# A nanobody against a VapC toxin

The target is a VapC family toxin from a type II toxin-antitoxin system of Thermofilum pendens.

Target sequence: MPHSDEYTRLLPVDLGKLKAHVTTLTVLEVLTFIYYSQRASVQNDAFEAISRLYELVPLAPKLIIRAAQLYADCLHHNYVPEVVDLVNVSAALENNLVLVSASPSNYRAYEKYGVVVIGVQDLVSVLDKI

Starting nanobody: QVQLQESGGGLVQAGSSLRLACAATGSTISKYTLGWYRQAPGKQRGMVAIINSHGYTSYADSVKGRFTISRDNAKNTVYLQMNSLKPEDTATYYCHAIRLSDDPDDEIFYNYWGQGTQVTVSS

Predicted structure:
């Protein structure tokens, strides 16, 4: 079994537009889990369903460059990041988004870069204030 | 260049409240993520609270429900309201401002720290 996404999933969210975003690397992880779990009834339209619910953030050149800069900084400080998490952090920073995670404390290493990470319960509280 | 100056620290008894302020000069902070970090003697500096340019916040678990970060972009200032203070909150508190640079050929981040203000909570 692939590892559970509940501890590592990061979703860039534009709370001003009430539109969740997802990087294409996160989509790869999600689709891998769906296809591995042998949920045949979901497999045919999984990408389309994700694309309908989320704004996709592709690995465009600017995002790649920024993620590489952050990765190199992590390495200089003796921290080896998960690549998908780092790309999601970089996407959030570049686009002024909030990251939503089931376990936001796991992303404490990235908060020094200025990304805001909140839990799923905290997202509900933020939406109530709008 | 941004210069950050903390104020409002002091010696207080457990259960008290204290409000820290950090005034920025040199440039507007409206595009920065602002934060408060703290460091006790012999420990590493740790995040207490951060607030992004859109006003969304994150807190260390040890301070959730007791501390509130806020920003006033018109006054170029970030605040930390600290309620229900505990001796474990004793530390030097540092103001922090960071954003991605506009030109990736420059430094990756525009990254500034204040000089710190001491908070001491007696039992």
């Amino acid at each position: 079994m692939p590892h559970s996404d509940e501890y590592t999933r990061l979703l860039p969210v534009d709370l001003g537009k009430l539109k969740a975003h997802v990087t294409t690397l996160t989509v790869l992880e999600v689709l891998t889990f769906i296809y591995y779990s042998q949920r045949a009834s979901v497999q045919n339209d999984a990408f389309e369903a994700i694309s309908r619910l989320y704004e996709l953030v592709p690995l465009a050149p600017k995002l790649i460059i920024r993620a590489a800069q952050l990765y190199a900084d992590c390495l200089h400080h003796n921290y080896v990041p998960e690549v998908v998490d780092l790309v999601n952090v970089s996407a959030a920073l570049e686009n002024n988004l909030v990251l939503v995670s089931a376990s936001p404390s796991n992303y404490r290493a990235y908060e020094k870069y200025g990304v805001v990470v909140i839990g799923v319960q905290d997202l509900v509280s933020v939406l109530d204030k709008i | 260049q941004v210069q950050l100056q903390e104020s409002g620290g002091g010696l207080v008894q457990a259960g008290s409240s204290l409000r820290l302020a950090c005034a920025a000069t040199g440039s507007t902070i409206s595009k920065y993520t602002l934060g408060w970090y703290r460091q006790a003697p012999g420990k590493q500096r740790g995040m207490v609270a951060i607030i992004n340019s859109h006003g969304y916040t994150s807190y260390a678990d040890s301070v959730k429900g007791r501390f509130t970060i806020s920003r006033d972009n018109a006054k170029n200032t970030v605040y930390l309201q600290m309620n229900s203070l505990k001796p474990e909150d004793t530390a030097t508190y540092y103001c922090h401002a960071i954003r991605l640079s506009d030109d990736p050929d420059d430094e990756i981040f525009y990254n500034y720290w204040g000089q710190g203000t001491q908070v001491t909570v007696s039992s």

In the starting design, CDR2 lies against a target strand, with binder Ile50 and Asn52 on target Val116, and Tyr56 on target Val98 and Val126. In CDR1, Thr33 hydrogen-bonds to the backbone of target Gly114. CDR3 covers target helices, with Ile98, Leu100 and Phe109 against the target's Tyr113, Leu93 and Leu70.

All structures and binding changes here are computed rather than measured. Numbering is sequential along each chain. Every swap is made in the nanobody, on the best design so far, called the template.

## CDR2 and the target strand

After Tyr56 to Phe and His96 to Asn, how well does this nanobody bind?

Prediction: probably about as well as before. Phe56 covers target Val98 and Val126 just as tyrosine does, suggesting the hydroxyl is dispensable. In CDR3, His96 only grazes target Lys112, and Asn96 holds no steady contact. The template stays.

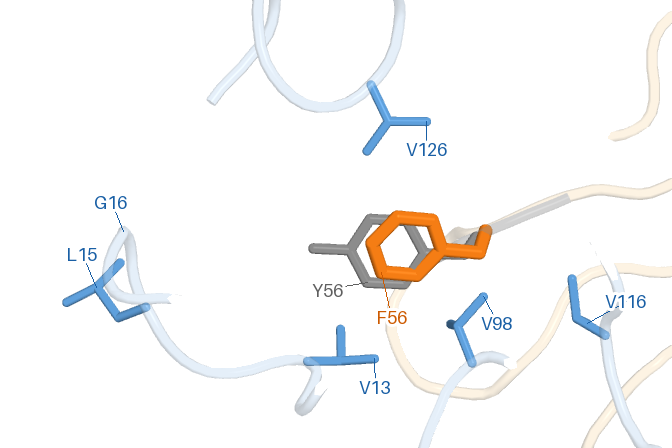
Tyr56 to Phe near target Val98 and Val126, with the old side chain gray, the new one orange and target residues blue. Dashes in these pictures mark polar contacts in a single prediction; the description keeps to bonds found in a majority of the models.

With Tyr56 to Phe and Thr57 to Ala, is the binder stronger or weaker?

Prediction: stronger. Phe56 now also reaches target Val13, in a greasy patch that suits a nonpolar ring. Ala57, like threonine, just brushes target Val116 and Ile118. Since Phe56 also appears in the previous tie, it cannot take sole credit. Both swaps enter the template.

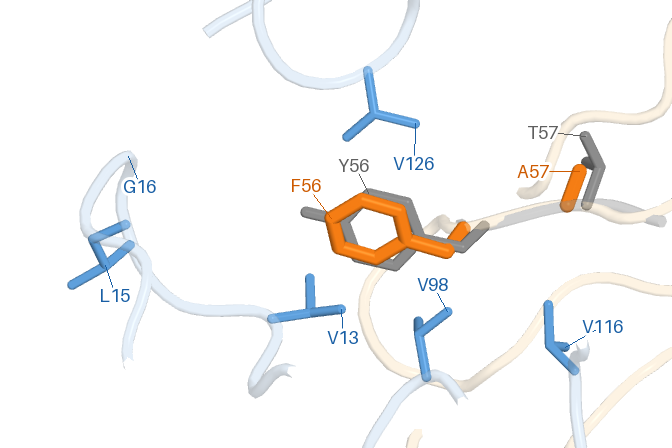
Tyr56 to Phe and Thr57 to Ala, with target Val13, Val98 and Val126.

Are Asn52 to Thr and His54 to Val deleterious to binding?

Prediction: yes, severely. Thr52 still rests on target Val116, but Val54 gives up histidine's packing on target Val13 and most of its contact with Asn96. Binder Asp61 also loses a salt bridge to target Arg108. Two beta-branched residues may strain this loop. Neither is kept.

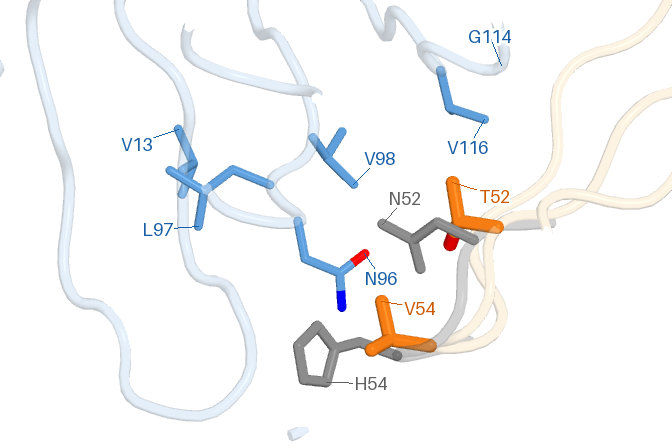
Asn52 to Thr and His54 to Val, near target Val13, Asn96 and Val116.

## The loops around the target's Asn96, Gly114 and Gln69

Do Thr33 to Ser and Pro104 to Leu strengthen, weaken or preserve binding?

Prediction: they strengthen it. Ser33 retains the hydrogen bond to target Gly114. In CDR3, Leu104 repeats proline's packing on target Ile65 and Arg66 and its backbone bond to Gln69. Binder Ser58 loses its bond to target Val117, so the contacts leave the gain unexplained. Both swaps join the template.

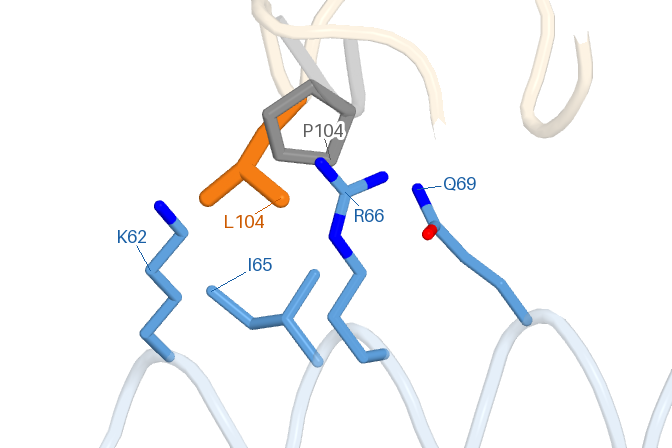
Pro104 to Leu beside target Ile65, Arg66 and Gln69.

How is binding affected by His54 to Ser, Phe56 to Ile and Tyr59 to Trp?

Prediction: it isn't, really. Ser54 trades packing on target Asn96 for a hydrogen bond and touches Val13. Ile56 covers target Val98 and Val126, so an aliphatic group seems to serve there too. Position 59 makes no lasting contact either way. The template is unchanged.

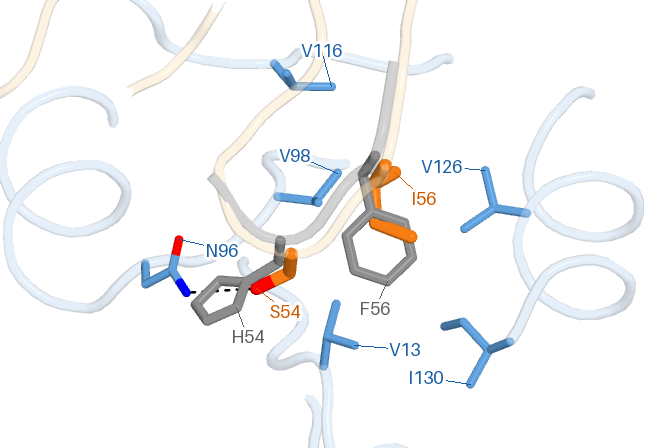
Phe56 to Ile and His54 to Ser, near target Asn96, Val98 and Val126.

After Ile50 to Gly and His96 to Trp, how well does the nanobody bind?

Prediction: probably less well. Glycine has no side chain to replace isoleucine's packing on target Glu111 and Val116. The nanobody adopts a different pose, with Trp96 against target Arg52, away from histidine's neighbor Lys112. Lost packing or added bulk could be responsible. Both swaps are dropped.

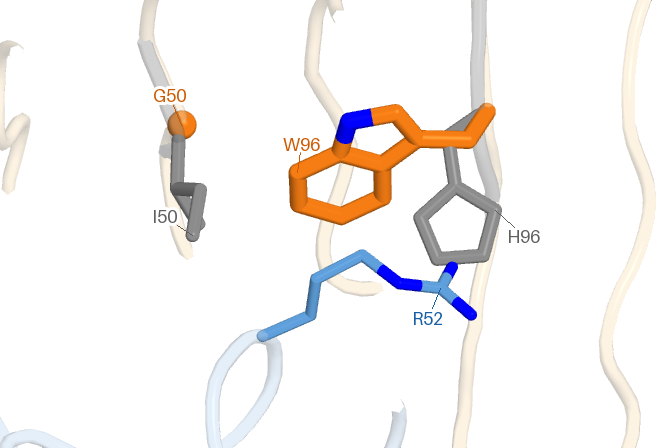
Ile50 to Gly and His96 to Trp, with target Arg52 and the old binder laid onto the new pose.

Would His54 to Thr, Leu100 to Phe and Ile108 to His make a stronger or weaker binder?

Prediction: stronger. Phe100 keeps leucine's partners, target Arg66 and Leu93, perhaps covering them more fully. His108 stays on target Gln69, a fitting neighbor for a polar ring, while Thr54 largely withdraws from target Asn96. Binder Ile50 gains target Gly114, though Leu104 loses its contacts. No single swap can be credited, and all three enter the template.

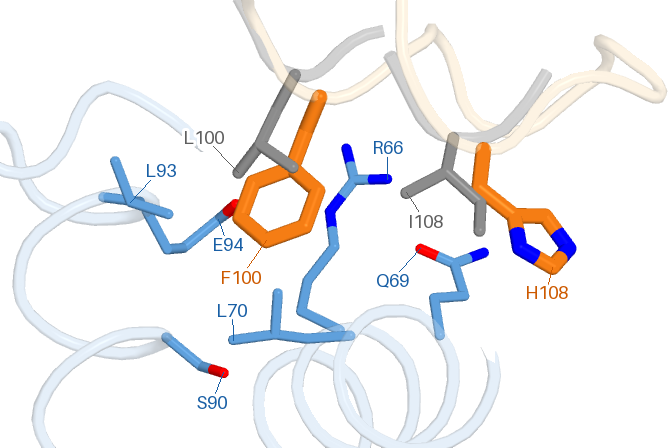
Leu100 to Phe and Ile108 to His, against target Arg66, Gln69 and Leu93.

Are Asn52 to Thr and Ala57 to Tyr deleterious?

Prediction: yes. Tyr57 reaches target Lys129, adding packing and a hydrogen bond, and Thr52 stays on target Val116. These contacts do not explain the loss, though Thr52 recurs from an earlier weakened design. The template stands.

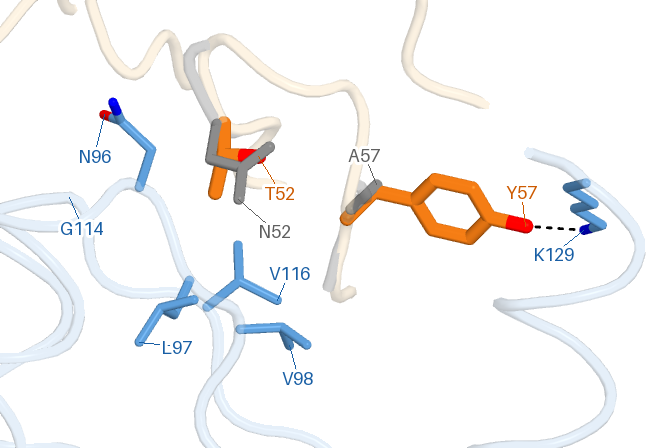
Asn52 to Thr and Ala57 to Tyr, near target Val116 and Lys129.

## CDR3 on the helices, with CDR2 alongside

What is the best estimate for Ile98 to Val, Phe100 to Leu and Phe109 to Ala?

Prediction: they weaken binding. Val98 and Leu100 keep their partners, but Ala109 abandons the ring's packing on target Leu70, Asp73 and Tyr113, plausibly the main cost. Binder His108 also leaves target Gln69, where Glu107 moves in. None is carried forward.

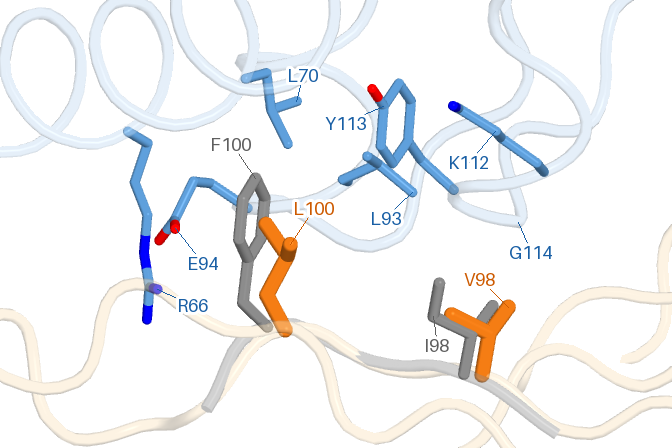
Phe100 to Leu and Ile98 to Val, near target Arg66, Leu93 and Tyr113.

How is binding affected by Asn52 to Tyr, Phe56 to Met and Phe109 to Gln?

Prediction: very negatively. No reliable pose emerges, so the new contacts are unknown. Tyrosine may crowd target Val116, and polar glutamine may poorly replace a ring on target Leu70 and Tyr113. Methionine at least remains hydrophobic. The template stays.

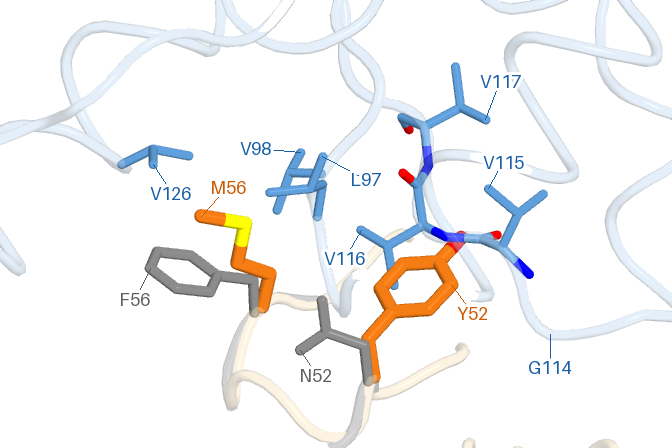
Phe56 to Met and Asn52 to Tyr, laid onto the earlier pose near target Val98, Val116 and Val126.

After Ser58 to Gly, Ser101 to Leu and Phe109 to Asp, how well does it bind?

Prediction: probably far less well. Asp109 loses all the ring's contacts, and its charge could be repelled by target Asp73. Leu101 preserves the backbone bond to target Arg66, and Gly58, like serine, only skims the strand. Binder Phe100 picks up target Leu70, apparently too little compensation. The swaps are discarded.

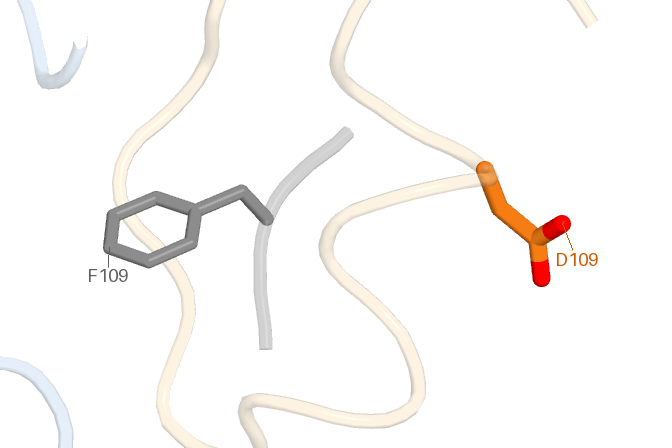
Phe109 to Asp, with the old binder laid onto the new pose and no target residue close enough to draw.

## Between the target's strand and helices

With Ser33 to Lys and Ser58 to Gly, is the binder stronger or weaker?

Prediction: much weaker. Lys33 packs on target Leu93 and Gly114 but forfeits serine's hydrogen bond. Binder Phe56 loses target Val126, and His108 loses target Gln69, although Leu104 gains contacts. A long, charged side chain may pry this close fit apart, but Gly58 could contribute. Neither is kept.

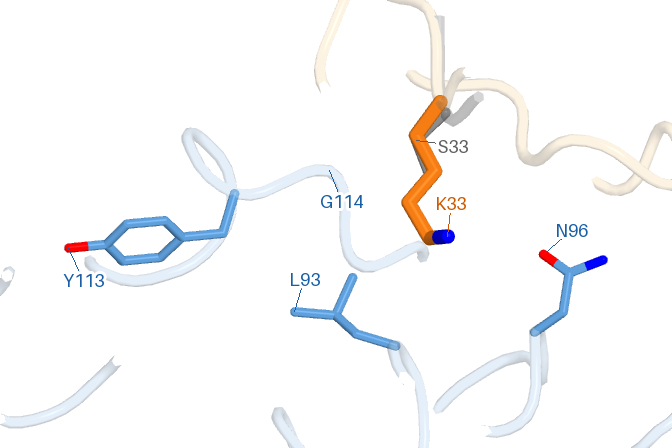
Ser33 to Lys beside target Leu93 and Gly114.

Are Ser53 to Gln, His96 to Gln and Phe100 to Ile deleterious?

Prediction: yes. In CDR2, Gln53 loses serine's hydrogen bond to target Asn96, perhaps because it is too long. Binder Gln96 gains one to the backbone of target Lys112. Ile100 still meets target Arg66 and Leu93, but with less surface to offer than a ring. The template holds.

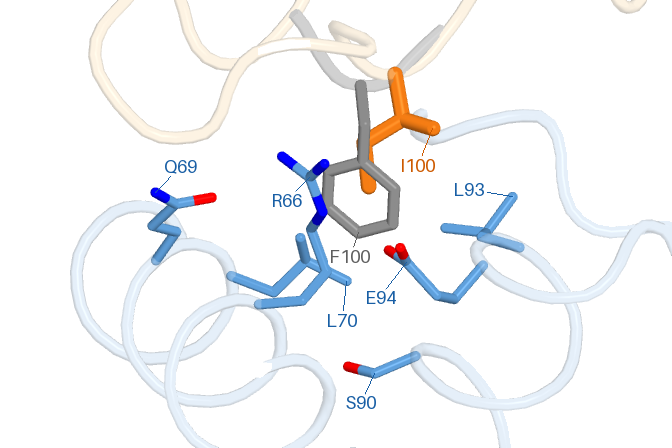
Phe100 to Ile against target Arg66 and Leu93.

Do Asn52 to Thr and Ile98 to Ala strengthen, weaken or preserve binding?

Prediction: they weaken it greatly. Thr52 remains on target Val116 and Ala98 on target Tyr113, though alanine can bury much less. CDR2 contacts rearrange: Phe56 and Ser58 gain hold on the target strand, while Ser53 loses target Asn96 and Ile50 loses Gly114. Both swaps are dropped.

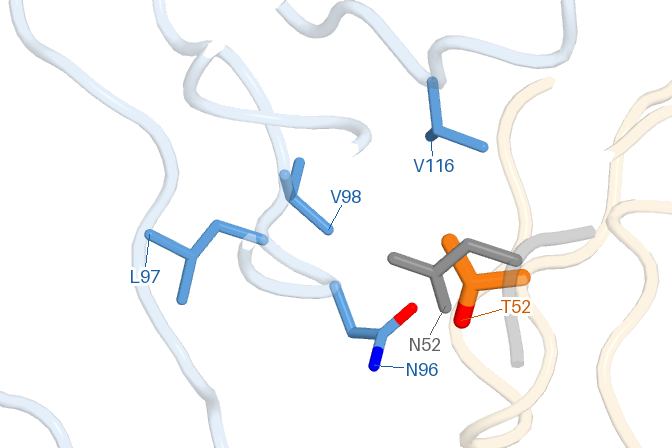
Asn52 to Thr near target Asn96 and Val116.

How is binding affected by Ser33 to Tyr and Ser101 to Gly?

Prediction: very negatively. The model finds no dependable pose. Tyrosine may not fit where serine bonds to target Gly114, and glycine may loosen the backbone that bonds to target Arg66. The template stays.

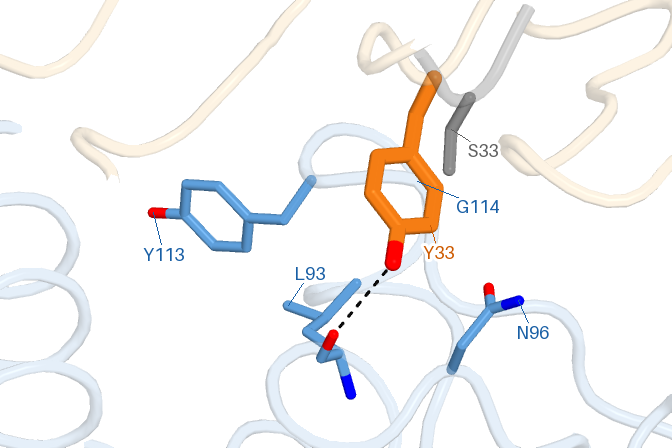
Ser33 to Tyr near target Leu93 and Gly114.

After Ile50 to Phe, Ile51 to Arg and Phe100 to Tyr, how well does it bind?

Prediction: probably far less well, again without a trustworthy pose. Phe50 may crowd target Glu111, Gly114 and Val116. Ile51 hardly meets the target and typically faces the nanobody's core, where arginine could disturb folding. Tyr100 brings a hydroxyl to the site by target Leu93. None is kept.

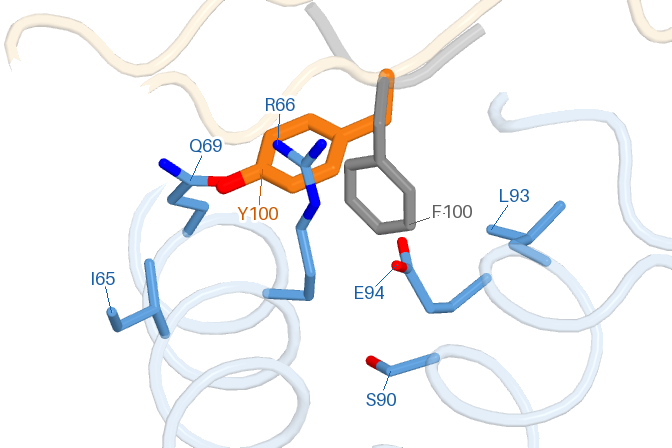
Phe100 to Tyr, laid onto the earlier pose near target Arg66 and Leu93.

## What this target wants

The best design carries Thr33 to Ser, His54 to Thr, Tyr56 to Phe, Thr57 to Ala, Leu100 to Phe, Pro104 to Leu and Ile108 to His. It is predicted to bind far better than the start, with a confidently modelled interface.

Final sequence: QVQLQESGGGLVQAGSSLRLACAATGSTISKYSLGWYRQAPGKQRGMVAIINSTGFASYADSVKGRFTISRDNAKNTVYLQMNSLKPEDTATYYCHAIRFSDDLDDEHFYNYWGQGTQVTVSS

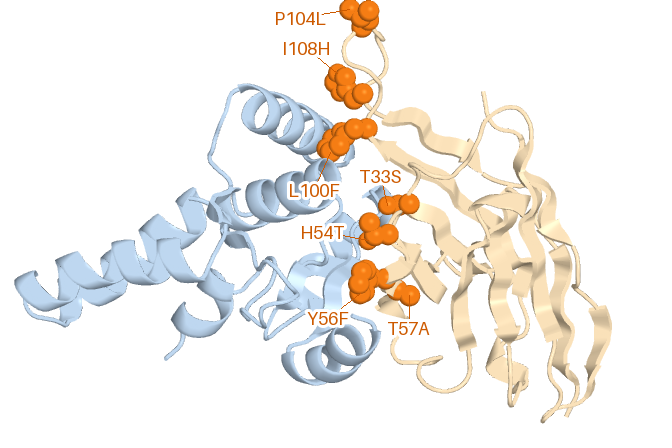
The final complex, target pale blue and binder pale orange, with side chains that differ from the start as orange spheres.

The predictions favor hydrophobic cover on both sides of the site. On the helices, that means binder Phe109 on target Leu70 and Tyr113, Ile98 on Tyr113, and Phe100 on Arg66 and Leu93. Around the strand, it means binder Ile50 on target Val116, and a nonpolar residue such as Phe56 on Val98 and Val126.

Between them, the predictions favor compact polar residues: binder Ser33 bonding to target Gly114, Asn52 on target Val116, and Ser53 bonding to target Asn96. The modelled complex also has salt bridges from binder Asp103 to target Lys62 and Arg66, and from binder Lys64 to target Asp122. Binder position 54 accepts His, Ser or Thr.

The predictions disfavor bulk at 33, Gly or Phe at 50, Thr or Tyr at 52, smaller residues at 98, and small or polar residues at 109. Every swap comes with others, so these preferences are inferred from patterns across designs.